# Side-chain changes in a nanobody directed at Cgi121

A leucine on one of the target's helices stands out at this site, where it belongs to a nonpolar patch bordered by polar loops and basic side chains. The target is the KEOPS complex subunit Cgi121 from unclassified Euryarchaeota, and the binder is a nanobody. All structures and binding effects described here are computed, and however plausible, none has been measured.

Target sequence: MEDQAAVKSHHIKAWRISIRKGEARRVMSEVVAKAAEDGAQVLVLRSDMVFGLDHLRAAYCHARDAIEGGRGASNSISMETLLYASGERQLGAAIKKMTVDDSTQEMVVAWLGESGLEPALGWTALSDSDPGPDVESLKKFGISEQELRTVAPGREAELILEKVAAVDVLKK

Starting nanobody: QVQLVESGGGLVQAGGSLRLSCAASGFTRSNAGMYWYRQAPGKEREWVAAIFLDTNRREYADSVKGRFTISRDNAKNTVYLQMNSLKPEDTAVYYCYVYDKIMYWGQGTQVTVSA

Numbering runs sequentially along each chain, without an antibody scheme. The leucine is target L91. In the starting model, binder Y35, F52 and E59 meet it, while CDR3 lies against the target helix bearing R25, M28, S29 and V32. Each variant is compared with its parent, the best design up to that point.

1. The change is M to N at position 103 in CDR3. The methionine lies against target A24, R25, M28 and V100, and its backbone hydrogen-bonds to R25. Swapped into the parent, the change is predicted to impair binding greatly. No reliable complex emerges, possibly because a short amide cannot replace the nonpolar contact in this version of the loop.

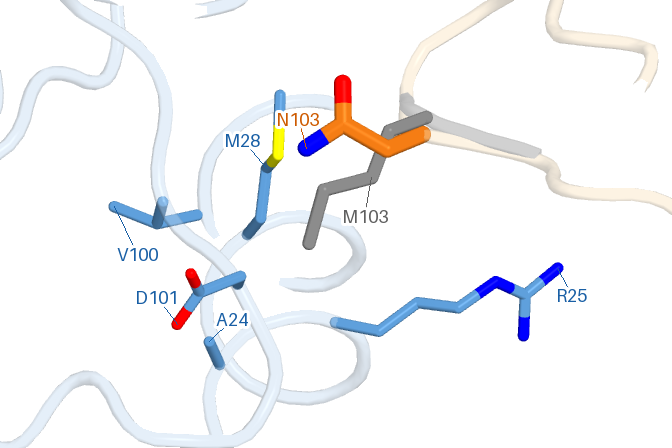
M to N at 103, laid onto the parent's pose near target A24, R25, M28 and V100, with the old side chain gray, the new one orange and target residues blue. Throughout, dashed lines are the polar contacts of just the one model drawn; the text goes by what most predictions agree on, which may be fewer bonds.

2. The change is I to F at position 102 in CDR3, where the isoleucine rests on target M28 and S29. Within the binder, it sharply decreases predicted affinity. The binding mode becomes uncertain, and the ring may be too bulky to lie against this helix.

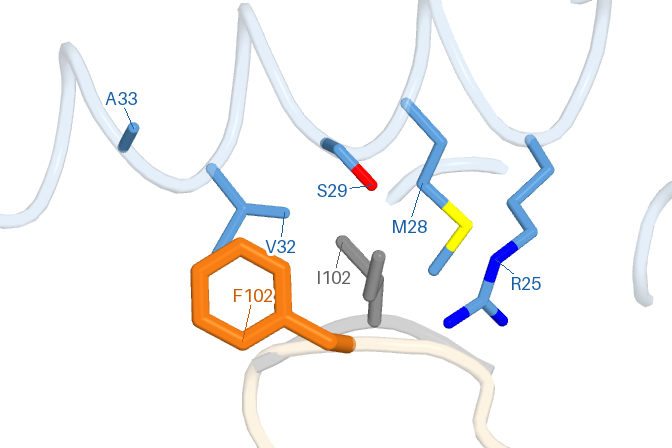
I to F at 102, with target M28, S29 and V32.

3. The changes are E to A at position 59 in CDR2 and Y to H at position 99 in CDR3. The glutamate contacts target Q90 and hydrogen-bonds to the L91 backbone, while the tyrosine meets target M28 and M79. The variant behaves in the model as a severely compromised binder. It has no dependable placement. Alanine cannot make the side-chain hydrogen bond and histidine offers less nonpolar surface, so either could be responsible.

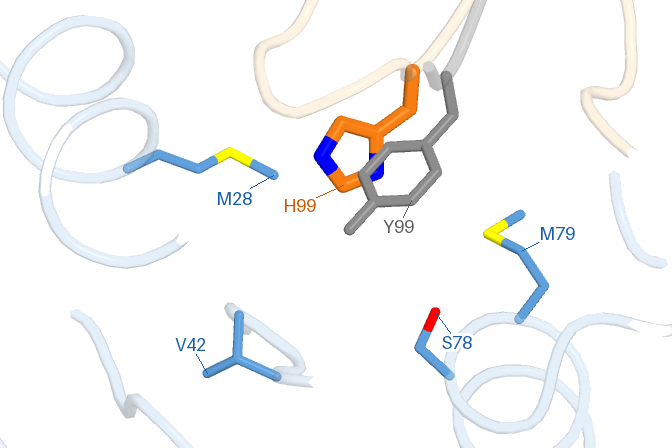
Y to H at 99, laid onto the parent's pose near target M28 and M79.

4. The change is K to G at position 101 in CDR3, where the lysine leans on target V32. Introducing it gives a large improvement in predicted binding. Glycine only grazes target M28 and V32, and binder Y99 and I102 lose contact with M28, so added contact does not explain the gain. Glycine may let the loop turn more easily, or spare it a charge beside a nonpolar surface. This variant becomes the parent.

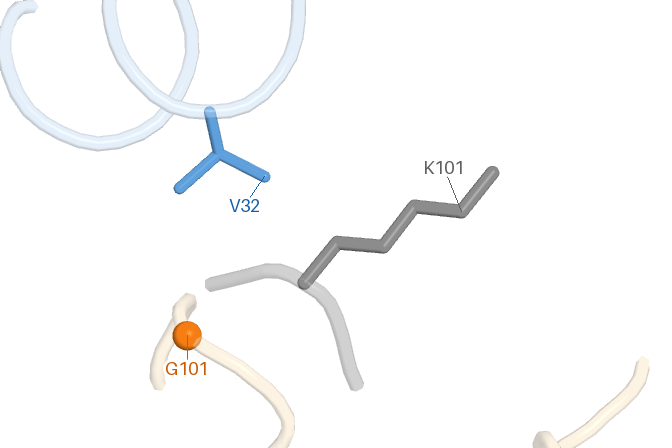
K to G at 101, with target V32.

5. The changes are D to P at position 54 in CDR2 and G to D at position 101. The aspartate contacts target N75 and hydrogen-bonds to its backbone, while the glycine skims target M28 and V32. Introducing the pair greatly lowers predicted affinity. Proline keeps little contact with N75. Binder D101 reaches target V32 and hydrogen-bonds to S78, and binder R57 bonds to the target A73 backbone. The lost bond at 54 or stiffening of either loop may outweigh these additions.

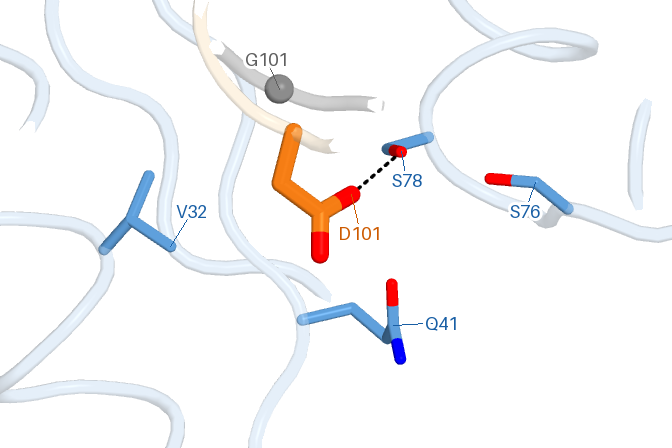
G to D at 101, with target V32, S76 and S78.

6. The change is L to F at position 53 in CDR2, which has no stable target contact. With it in place, the target is predicted to be engaged about as well as by the parent. The ring also stays clear of the target, which probably explains the tolerance. The parent is kept.

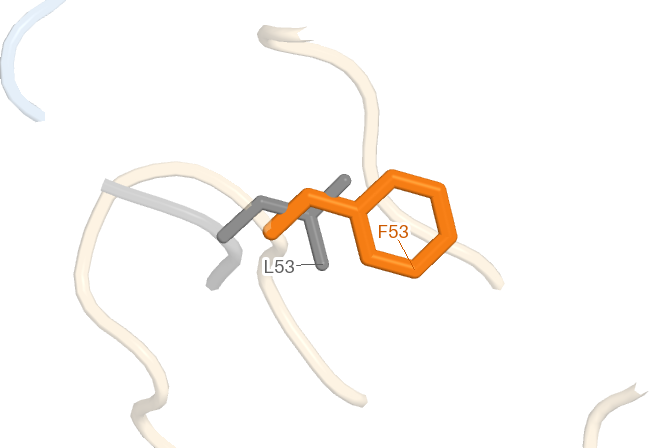
L to F at 53, with no target residue near enough to draw.

7. The changes are E to N at position 59 and Y to W at position 104 in CDR3. The glutamate meets target Q90 and the L91 backbone, while the tyrosine brushes target R25. Swapped into the parent, they severely impair modelled binding. No trustworthy complex is found. Asparagine may be too short to reach the backbone, though the larger ring could also be at fault.

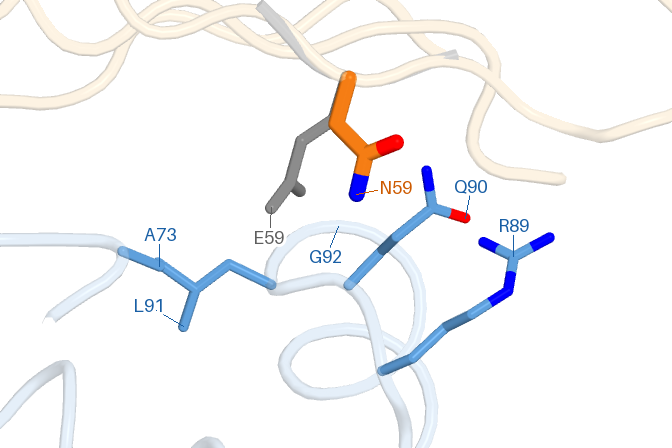
E to N at 59, laid onto the parent's pose near target Q90, L91 and G92.

8. The change is D to N at position 100 in CDR3, a residue without lasting target contact. Within the binder, it leaves predicted affinity essentially unaltered. Asparagine likewise makes no contact, so the charge appears dispensable. The parent stands.

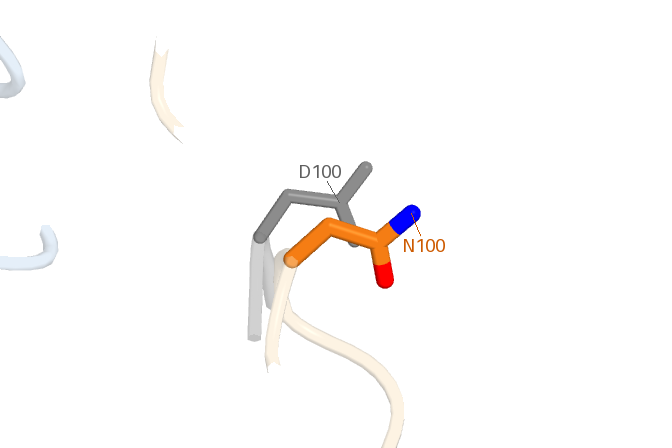
D to N at 100, with no target residue near enough to draw.

9. The change is T to N at position 55 in CDR2, where the threonine lightly touches target A73 and N75. The variant behaves computationally as a binder roughly equivalent to the parent. Asparagine grazes only A73, suggesting that either small polar residue suits this edge. The change is not retained.

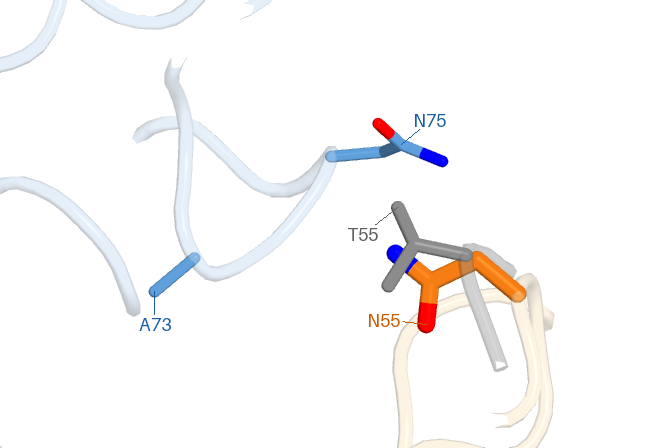
T to N at 55, with target A73 and N75.

10. The change is Y to V at position 99. In the current parent, the ring nestles among target M79, L82, I95 and T99. Introducing valine brings a steep decline in predicted binding. The nanobody no longer docks reliably. Valine is nonpolar but short, so this patch probably requires the reach and breadth of the ring.

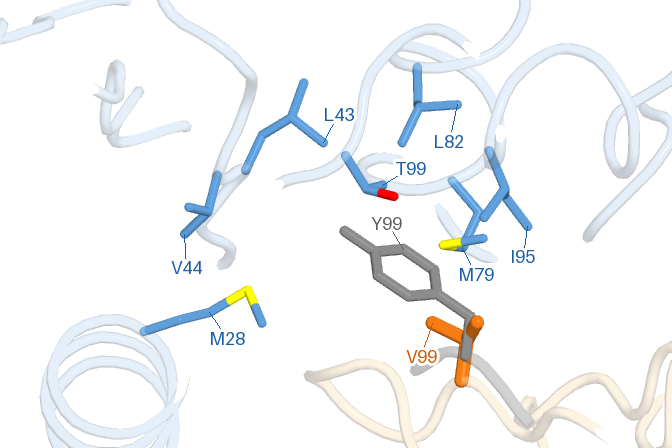
Y to V at 99, with target M79, L82, I95 and T99.

11. The changes are Y to D at position 35 in CDR1 and G to N at position 101. The tyrosine covers target L91, G92 and I95, while the glycine just reaches target M28 and V32. Introducing both lowers predicted affinity. Aspartate scarcely contacts the tyrosine's partners, and binder N101 hydrogen-bonds to target S78. Binder D62 loses its salt bridge to target R89. A charge facing the nonpolar patch is a likely cost, but the two effects cannot be separated.

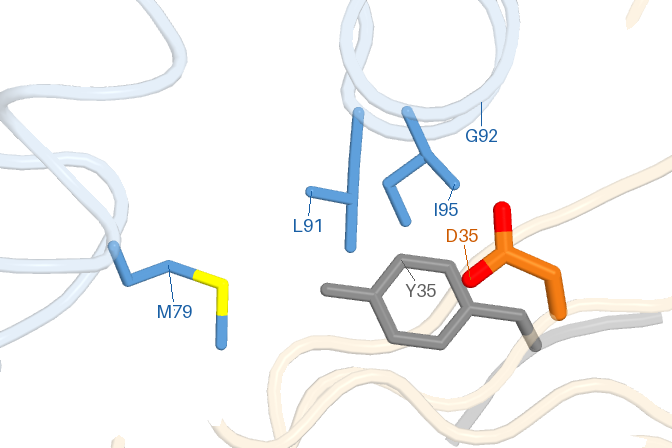
Y to D at 35, with target L91, G92 and I95.

12. The changes are Y to Q at position 35 and Y to N at position 99. Between them, these rings span target M79, L82, L91, G92, I95 and T99. With both amides in place, modelled engagement is far worse than with the parent. No convincing arrangement results, presumably because much of the nonpolar patch is left without a matching surface.

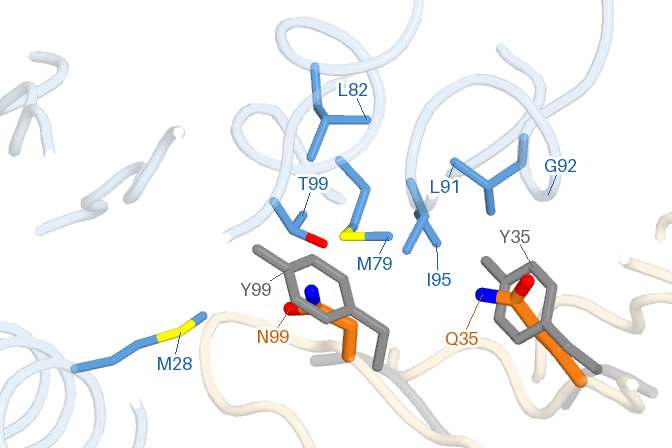
Y to Q at 35 and Y to N at 99, with target M79, L82, L91 and I95.

13. The changes are F to I at position 52 in CDR2 and M to N at position 103. The phenylalanine sits on target L91, and the methionine now contacts target R25, with a backbone hydrogen bond to it. Swapped into the parent, the pair boosts predicted binding. Isoleucine meets both L91 and target S74, and binder T55 gains a hydrogen bond to the target A73 backbone. Asparagine keeps the backbone bond and adds bonds to R25 and the target V100 backbone. Neither change can be credited alone. The contrast with variant 1 suggests that binder N103 depends on its context, here G101 and I52. Both changes are carried forward.

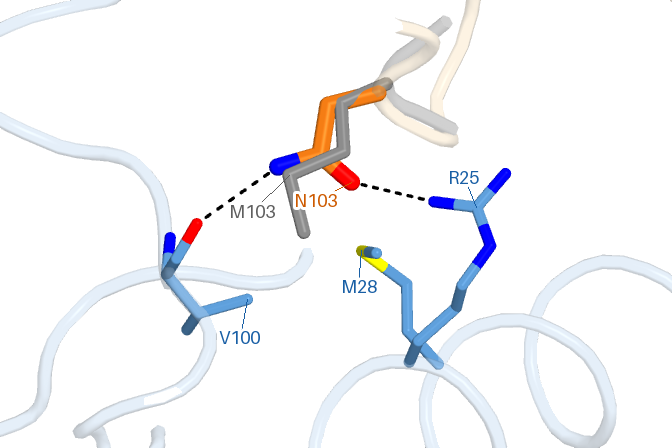
M to N at 103, with target R25, M28 and V100.

14. The changes are D to T at position 54 and N to W at position 103. The aspartate hydrogen-bonds to target S74 and the N75 backbone, and the asparagine to target R25 and the V100 backbone. Within the binder, the pair decreases predicted affinity. Threonine touches N75 without those bonds. Tryptophan keeps the backbone bond to R25, lies against target I95 and T99, and hydrogen-bonds to T99. The added bulk apparently does not repay the polar contacts lost at both positions.

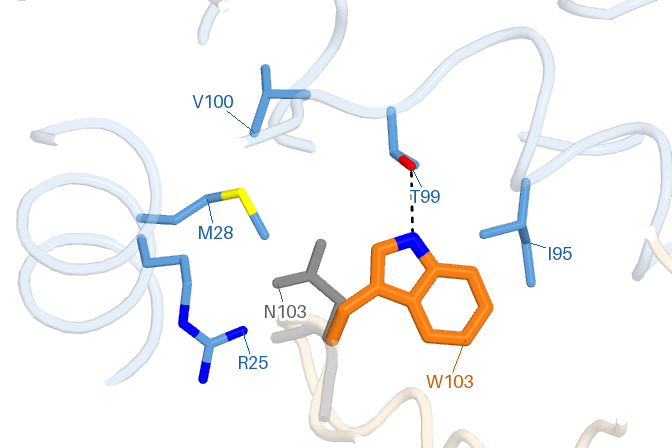
N to W at 103, with target R25, I95, T99 and V100.

15. The change is R to K at position 57 in CDR2. The arginine contacts target A73 and hydrogen-bonds to the R89 backbone. The variant behaves in the model much like the parent. Lysine keeps the A73 contact and bonds to the target G72 backbone instead, plausibly an even exchange. Arginine stays.

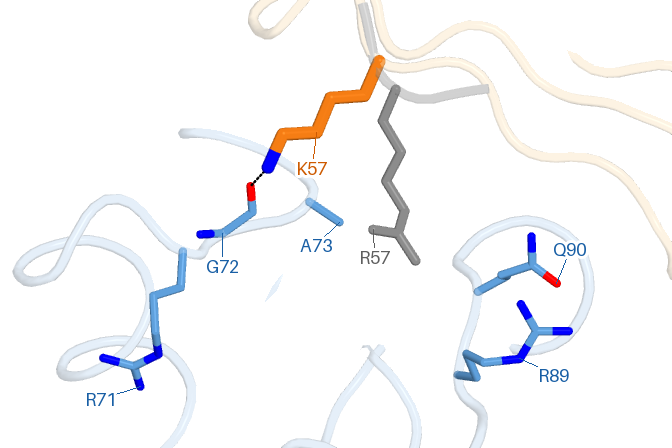
R to K at 57, with target G72, A73 and R89.

16. The change is I to N at position 102, now adjoining target M28, S29 and V32. Introducing it gives no appreciable shift in predicted binding. Asparagine still meets S29 and V32, while binder N103 picks up M28. Together with variant 2, which had a different parent, this suggests that size matters more here than polarity. Isoleucine is kept.

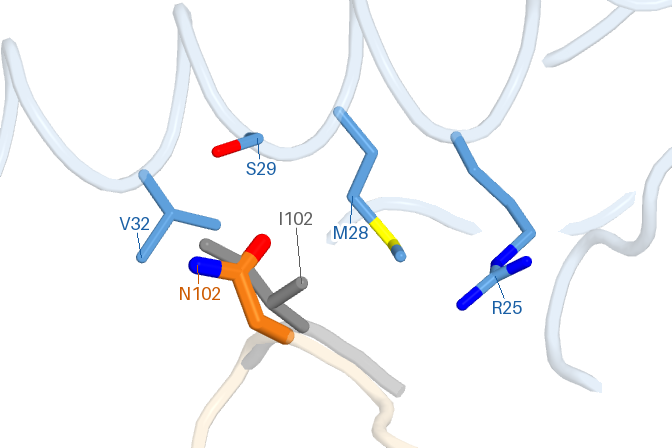
I to N at 102, with target M28, S29 and V32.

17. The change is Y to K at position 35, where the ring lies over target G92 and I95. Introducing lysine lowers predicted affinity. The nanobody docks differently, with the lysine hydrogen-bonded to target T150 and salt-bridged to E162. The original nonpolar site probably accommodates a charge poorly, as variant 11 also suggests.

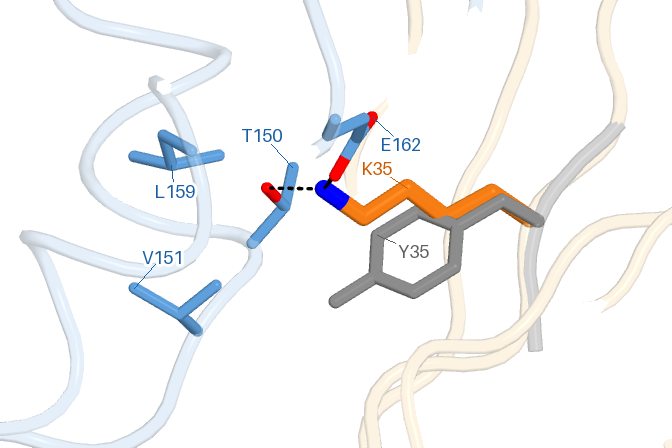
Y to K at 35, with the parent laid onto the variant's pose near target T150 and E162.

18. The change is Y to L at position 97 in CDR3, where the tyrosine rests against target I95. With leucine in place, the target is predicted to be engaged better than by the parent. Leucine makes only slight contact with I95. Binder N103 gains a hydrogen bond to target T99 and gives up its side-chain bond to R25. The contacts offer no clear explanation, although the smaller residue may let CDR3 settle. The change is retained.

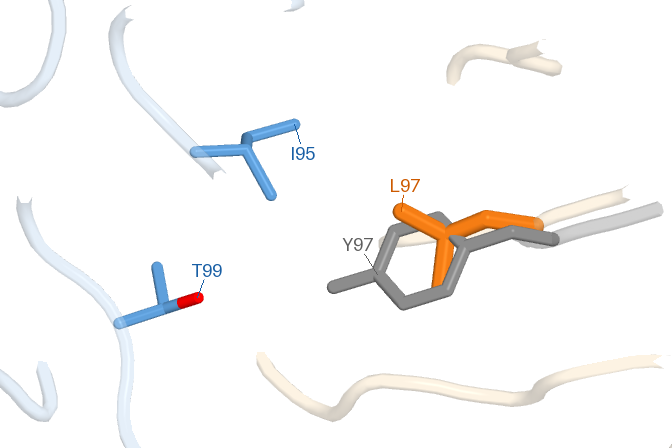
Y to L at 97, with target I95 and T99.

Variant 18 is the best design overall. It carries F to I at 52, Y to L at 97, K to G at 101 and M to N at 103. Its interface is modelled with confidence, and its predicted binding is far better than that of the starting nanobody.

Final nanobody: QVQLVESGGGLVQAGGSLRLSCAASGFTRSNAGMYWYRQAPGKEREWVAAIILDTNRREYADSVKGRFTISRDNAKNTVYLQMNSLKPEDTAVYYCLVYDGINYWGQGTQVTVSA

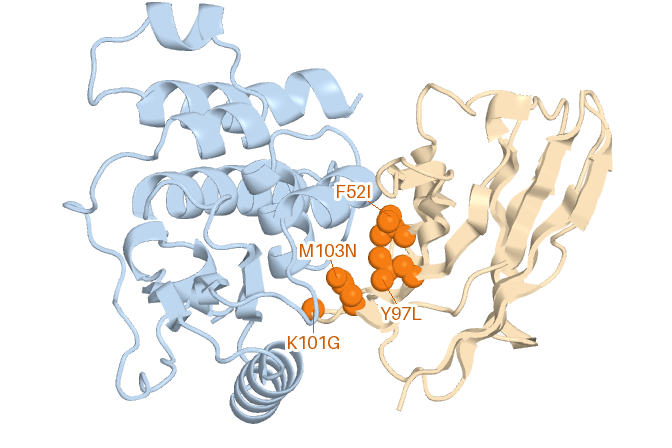
The final complex, with the target pale blue, the binder pale orange and side chains that differ from the start as orange spheres.

The predictions favor broad aromatic side chains at binder positions 35 and 99, covering target M79, L82, L91 and I95. Around this core, they favor binder E59 at the target L91 and G92 backbone and binder D54 at the target S74 and N75 loop, although both were changed only in pairs. The framework adds salt bridges from binder E44 to target K96 and from binder D62 to target R89.

Elsewhere, the models prefer compact residues: glycine at binder 101, leucine at 97, and isoleucine at 52 together with a hydrogen-bonding asparagine at 103. Binder positions 53, 55, 57 and 100 tolerate the modest changes tried. The predictions argue against a charge at 35, a small side chain at 99, a bulky ring at 102, and asparagine at 103 in the otherwise unchanged starting design.